User: The target is a thioredoxin domain-containing protein: MIELLFFTGKTCGVCKALKPKLLEAVQGNFPKVNIRVVDVEEEVEFTGQSMVFTLPVVIIKVDGREMARFARSFAVYEVLDKLKRLGGK
The starting binder is a nanobody: EVQLVESGGGLVQPGGSLTLSCAASGFTVSDYPMAWYRQAPGKKRELVAAILEGGLKLYMDSVKGRFTISRDNAKNSVYLQMNSLRAEDTAVYYCARPSPDETGHQSWGQGTLVTVSS

This is the structural model for those sequences.
Amino acid sequence: MIELLFFTGKTCGVCKALKPKLLEAVQGNFPKVNIRVVDVEEEVEFTGQSMVFTLPVVIIKVDGREMARFARSFAVYEVLDKLKRLGGK
Amino acid sequence: EVQLVESGGGLVQPGGSLTLSCAASGFTVSDYPMAWYRQAPGKKRELVAAILEGGLKLYMDSVKGRFTISRDNAKNSVYLQMNSLRAEDTAVYYCARPSPDETGHQSWGQGTLVTVSS
Repeated sequence: MIELLFFTGKTCGVCKALKPKLLEAVQGNFPKVNIRVVDVEEEVEFTGQSMVFTLPVVIIKVDGREMARFARSFAVYEVLDKLKRLGGK
Repeated sequence: EVQLVESGGGLVQPGGSLTLSCAASGFTVSDYPMAWYRQAPGKKRELVAAILEGGLKLYMDSVKGRFTISRDNAKNSVYLQMNSLRAEDTAVYYCARPSPDETGHQSWGQGTLVTVSS
């Protein structure tokens, strides 16, 4: 099972701009990938356990194991390419 | 060489206060996210408070309103003010410089023990 975690915050303008593009692209190209949006202000324990200290962050997990991490500045195509390499459907 | 040295731990009664300090060298604290973690015996390490890149402060729910993270750029130091201490706050407290661009590894101090007990 592939899960994509998108870490965001209420005051993160980059996150707000990226979220719709990222979610649309991932859902359209990999409809079986589970997406979880994580508000770092609401899920502080999970954010800390995930070692997320900047925004935005995307983490890709396969069977609960972290396989990729994208932080601050990255393109949607980089995330899609990684999902393809990991066997995303 | 990055170094983080925690101090200010000790024995305190419930309801008391302590200020933890983290003196940093080898980097400028204002240029990085900074965090306090704690670990009680037999428990996993947990985030207590952080200043994220960009300045957003996060606090675990059980310490909100009681703990305050701050930094003093002139002293290149990070602080954790702990008020209204409870027995469950007993732990070794660690200062960390997280690496937001790298998986897994952070710079850590040696820890300072906080014991909250009658």
Where do they meet?

Reply: The site centres on target F53, surrounded by binder P33, Y37, L47, A50, L52 and P98. Binder L58 rests against target V40, E41 and V44, while binder E53 makes polar links to target F53, T54 and R72. Numbering is sequential along each chain, not by an antibody scheme. All structures and binding outcomes here are computational estimates, with nothing measured.

User: What does a step with L56->R and L58->I do?

Reply: Predicted affinity is far lower. Binder L56 lies against target E41, but arginine finds no lasting partner. Position 58 leaves target V40, E41 and V44 for F53 as the pose shifts, and binder E53 loses its hydrogen bonds. New contacts with target M51 and Q49 apparently cannot compensate. The starting sequence remains the working design.

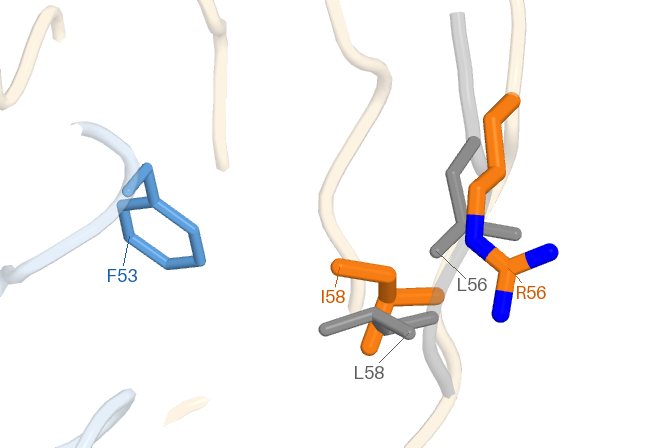
L58->I and L56->R near target F53, with the old binder overlaid on the new pose; old side chains are gray, new ones orange and target residues blue. Each close-up shows one of several predicted models, with close polar atoms joined by dashes; the text follows the consensus of the predictions, so the two can differ.

User: And L58->Y with P98->V?

Reply: The pair is far less likely to bind, by the model. The original residues touch the target's V40 patch and F53 respectively, and the variant cannot be placed reliably. Tyrosine may be too bulky, but either swap could be responsible.

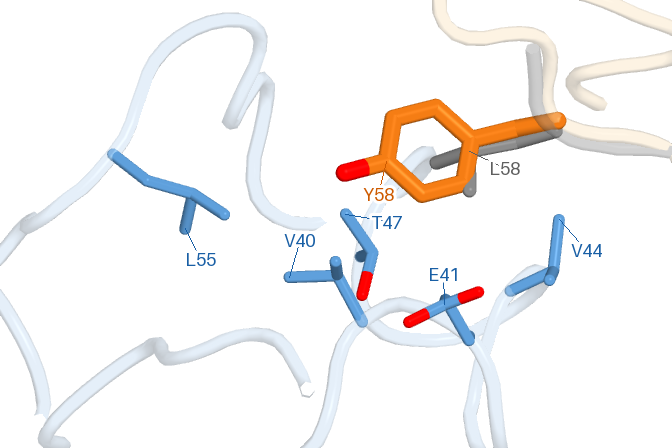
L58->Y overlaid on the earlier pose, near target V40, E41 and V44.

User: What about E53->W?

Reply: It is predicted to bind more weakly. Tryptophan keeps the backbone hydrogen bond with target F53 and still leans on T54 and R72. It gives up the hydrogen bond to T54 and the salt bridge with R72, suggesting that bulk cannot replace those polar links.

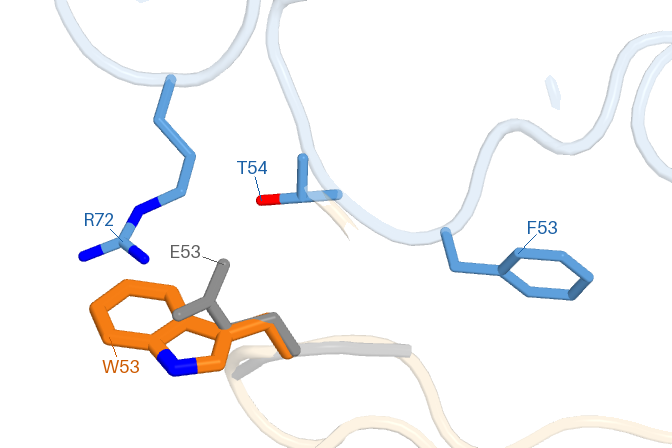
E53->W beside target F53, T54 and R72.

User: Does D101->G matter?

Reply: Predicted affinity is about the same. Binder D101 also forms a salt bridge with target R72, while glycine makes no consistent contact, so this bridge seems dispensable. The swap is not kept.

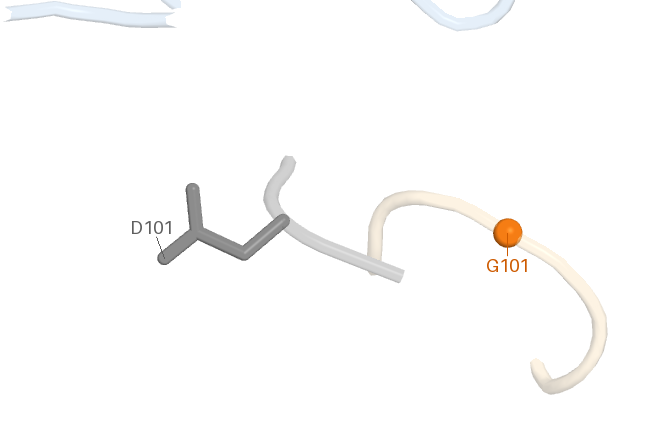
D101->G, with the old binder overlaid on the new pose and no target residue close enough to draw.

User: How does E53->D fare?

Reply: It scores about level with the working design, which keeps E53. The shorter aspartate no longer packs against target R72, but preserves the salt bridge and the hydrogen bonds to F53 and T54. Either acid appears to serve.

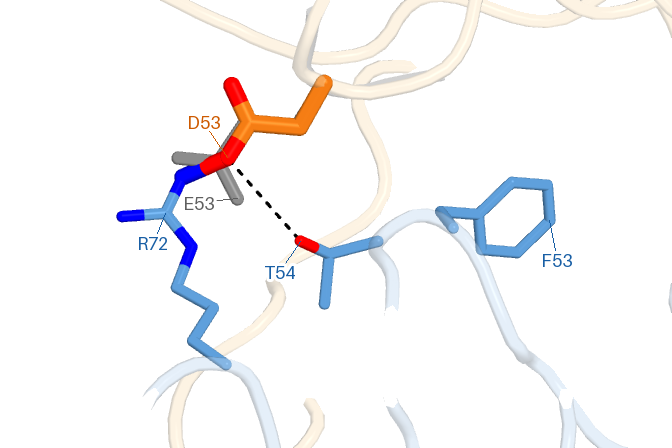
E53->D beside target F53, T54 and R72.

User: What happens with L58->T?

Reply: The predicted effect is strongly negative. Leucine covers target V40, E41 and V44, whereas the threonine variant has no dependable pose. A short, polar side chain probably cannot reach and bury those valines as leucine does.

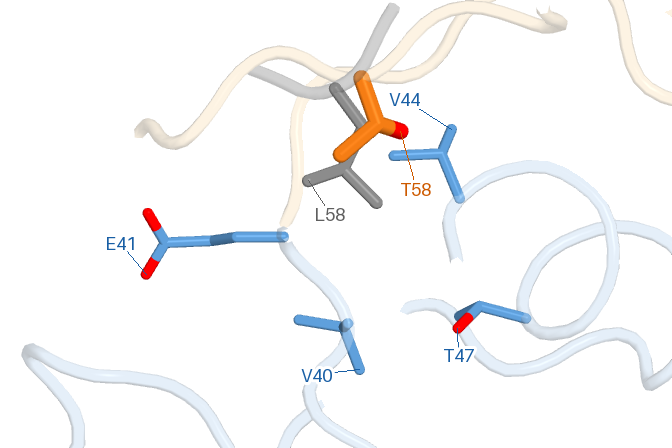
L58->T near target V40, E41, V44 and T47.

User: And L52->F?

Reply: Predicted binding is essentially unchanged. Binder L52 touches target F53, and phenylalanine adds target V40, V52, T54 and L55, while binder P100 gains target R72. The contacts do not explain why this brings no benefit. L52 stays.

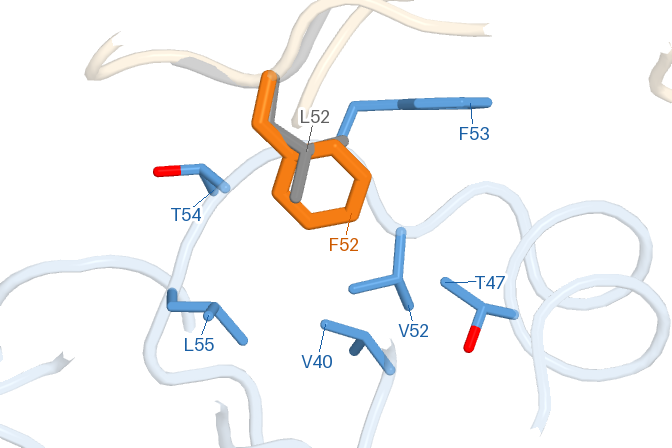
L52->F among target V40, V52, F53, T54 and L55.

User: What does P98->D do?

Reply: It scores far below the working design. Proline sits against target F53, and with aspartate no convincing complex emerges. Burying a charge beside an aromatic ring is a likely cost.

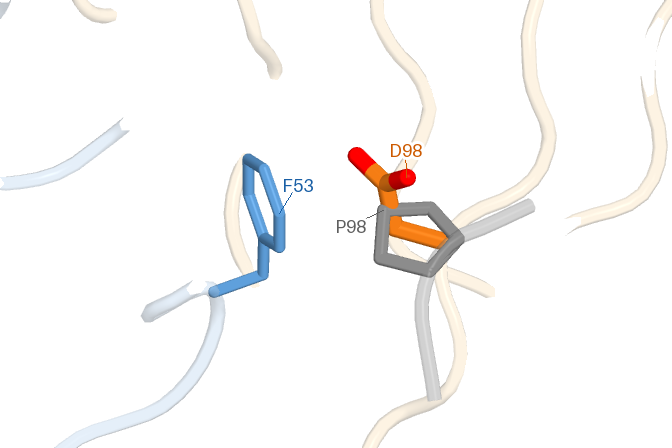
P98->D beside target F53.

User: How about E53->V?

Reply: This variant is predicted to bind much more weakly. Valine holds none of glutamate's contacts with target F53, T54 and R72, not even the backbone hydrogen bond that tryptophan and aspartate retain. Its branching next to the backbone may disturb that pairing.

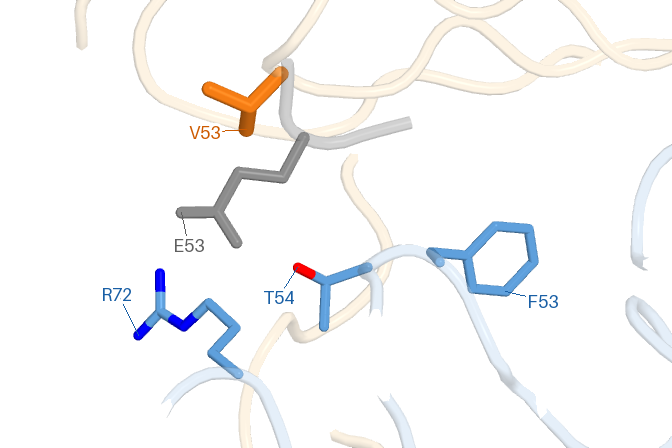
E53->V near target F53, T54 and R72.

User: What if E53->D comes with L56->N?

Reply: Predicted affinity is much lower. Aspartate again keeps the polar links, while binder position 56 trades packing against target E41 for a hydrogen bond to target T11. Since E53->D alone is neutral, L56->N is the likely cause, perhaps through the loss of leucine's nonpolar surface.

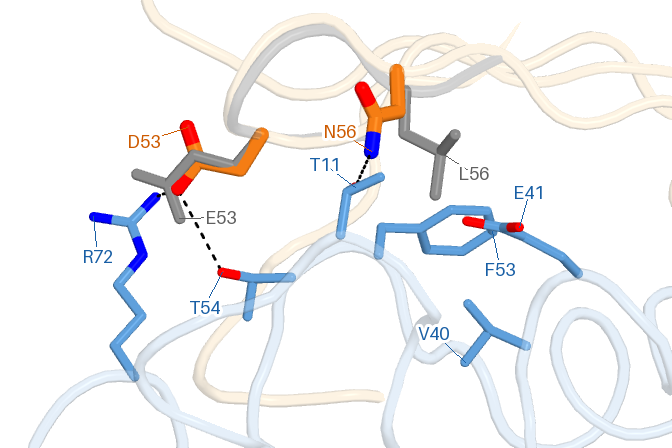
E53->D and L56->N with target T11, E41, F53, T54 and R72.

User: And Y59->G?

Reply: By the model, it is less likely to bind. Both residues only graze target V44, so contacts offer no explanation. Glycine might loosen the strand carrying binder L58.

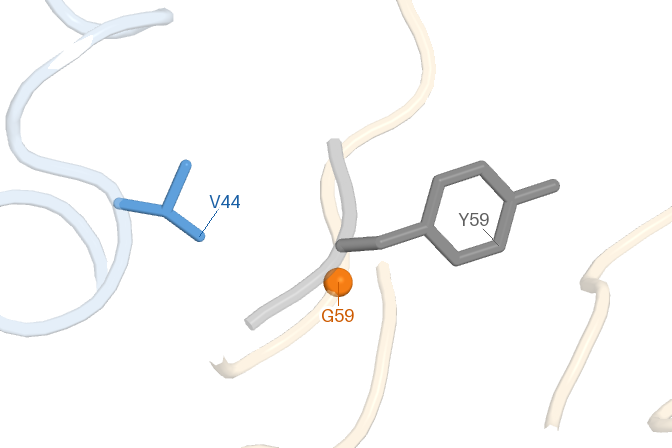
Y59->G near target V44.

User: What comes of G104->P?

Reply: Predicted affinity is higher. Glycine hardly reaches target M51, whereas proline settles against both M51 and R69. Its ring adds nonpolar surface and may steady the binder's CDR3 loop. P104 enters the working design.

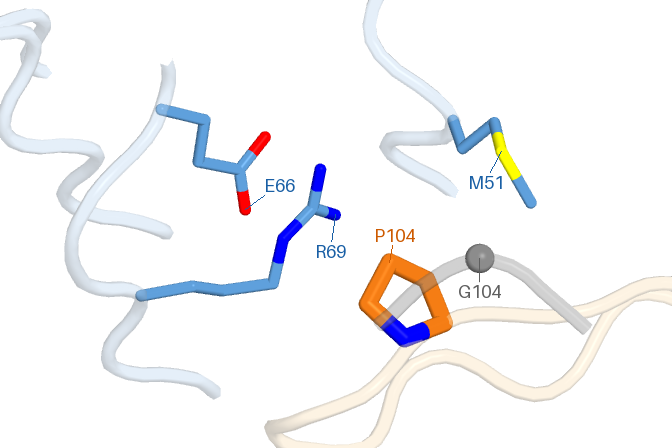
G104->P with target M51, E66 and R69.

User: What about Q106->L?

Reply: It is predicted to bind more tightly. Glutamine touches target M51, and leucine reaches both M51 and F53, although binder L47 loses its contact with F53. A nonpolar side chain plausibly suits these hydrophobic neighbours better than an amide. The working design now carries P104 and L106.

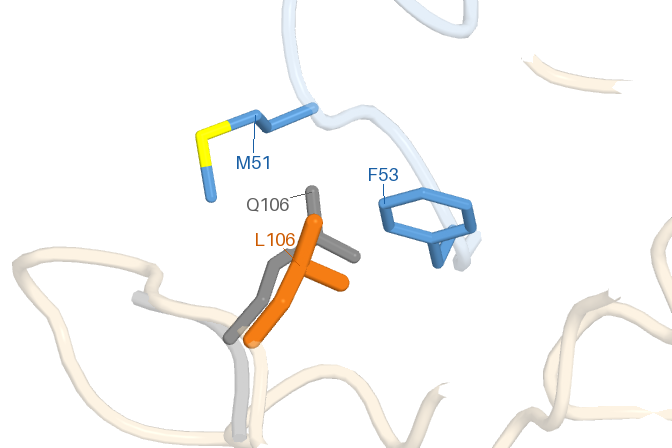
Q106->L beside target M51 and F53.

User: How do E53->R and P104->L fare together?

Reply: They score below the working design. Leucine keeps proline's contacts with target M51 and R69. Arginine keeps the backbone bond to target F53, but loses the T54 hydrogen bond and replaces the salt bridge with a positive charge near R72. Repulsion is a reasonable suspect, though this step does not isolate it.

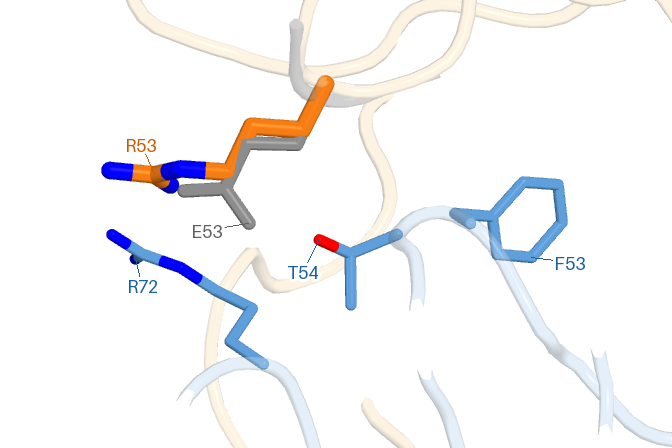
E53->R beside target F53, T54 and R72.

User: And E102->G with P104->D?

Reply: The predicted effect is negative. Binder position 102 goes from brushing target R69 to a backbone hydrogen bond with it, and binder Y37 gains one to target G48. However, aspartate only skims target M51, where proline packs against M51 and R69. A charge near methionine may be unwelcome, but the two swaps cannot be separated.

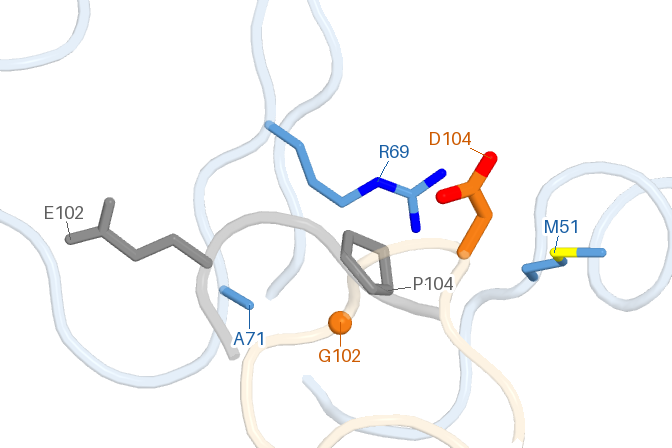
E102->G and P104->D near target M51, R69 and A71, with the old binder overlaid on the new pose.

User: What does the reversal P104->G do?

Reply: Predicted affinity hardly moves. Contact with target M51 and R69 fades, and binder E53 loses its hydrogen bond to target T54. Meanwhile, binder A35 meets target F53 and binder Y37 engages target G48, which may compensate. Proline seems to matter less with L106 present, but it stays in the working design.

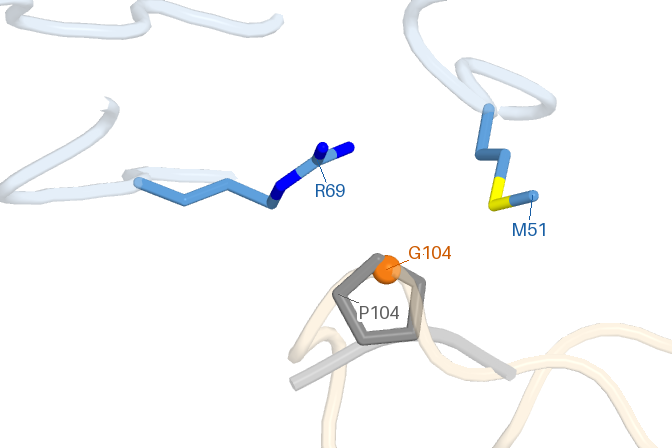
P104->G near target M51 and R69.

User: What about P98->A with D101->G?

Reply: This pair scores above the working design and is kept. Alanine preserves the contact with target F53, which binder P100 now touches as binder A50 lets go. D101 has no stable partner by this stage, and glycine lightly brushes target R69 and A71. The pair may let CDR3 settle around F53. D101->G alone is neutral in the starting design, which hints at alanine, but the background differs and neither swap can take sole credit.

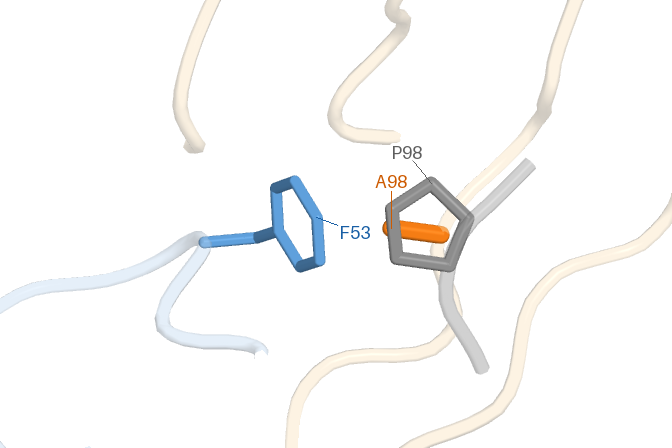
P98->A beside target F53.

User: Which design comes out best overall?

Reply: The one carrying P98->A, D101->G, G104->P and Q106->L, which has a confidently modelled interface and far higher predicted affinity than the start: EVQLVESGGGLVQPGGSLTLSCAASGFTVSDYPMAWYRQAPGKKRELVAAILEGGLKLYMDSVKGRFTISRDNAKNSVYLQMNSLRAEDTAVYYCARASPGETPHLSWGQGTLVTVSS

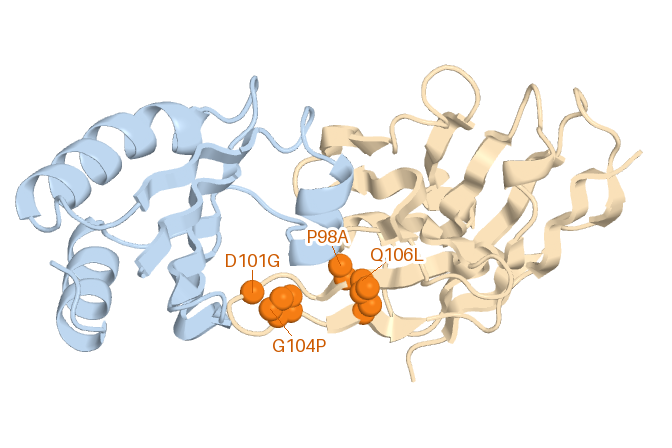
The final complex, with the target pale blue, the binder pale orange and side chains that differ from the start as orange spheres.

User: What does this target want from a binder?

Reply: The predictions favor a nonpolar surround for target F53, supplied by binder P33, L52, A98, P100 and L106. Position 98 suits a small, uncharged residue, and extra bulk at 52 adds nothing. Leucine at 106 also covers target M51, as does the less essential P104.

At binder position 53, they favor an acid that pairs with target R72 and hydrogen bonds to T54, while its backbone pairs with target F53. A second acid at binder 101 is unnecessary. Leucines at binder 56 and 58 are preferred against the target's V40, E41 and V44 patch.

On the binder, the predictions argue against aspartate at 98, valine or tryptophan at 53, threonine at 58 and glycine at 59. Paired swaps also cast doubt on polar residues at 56, a positive charge at 53 and an acid at 104.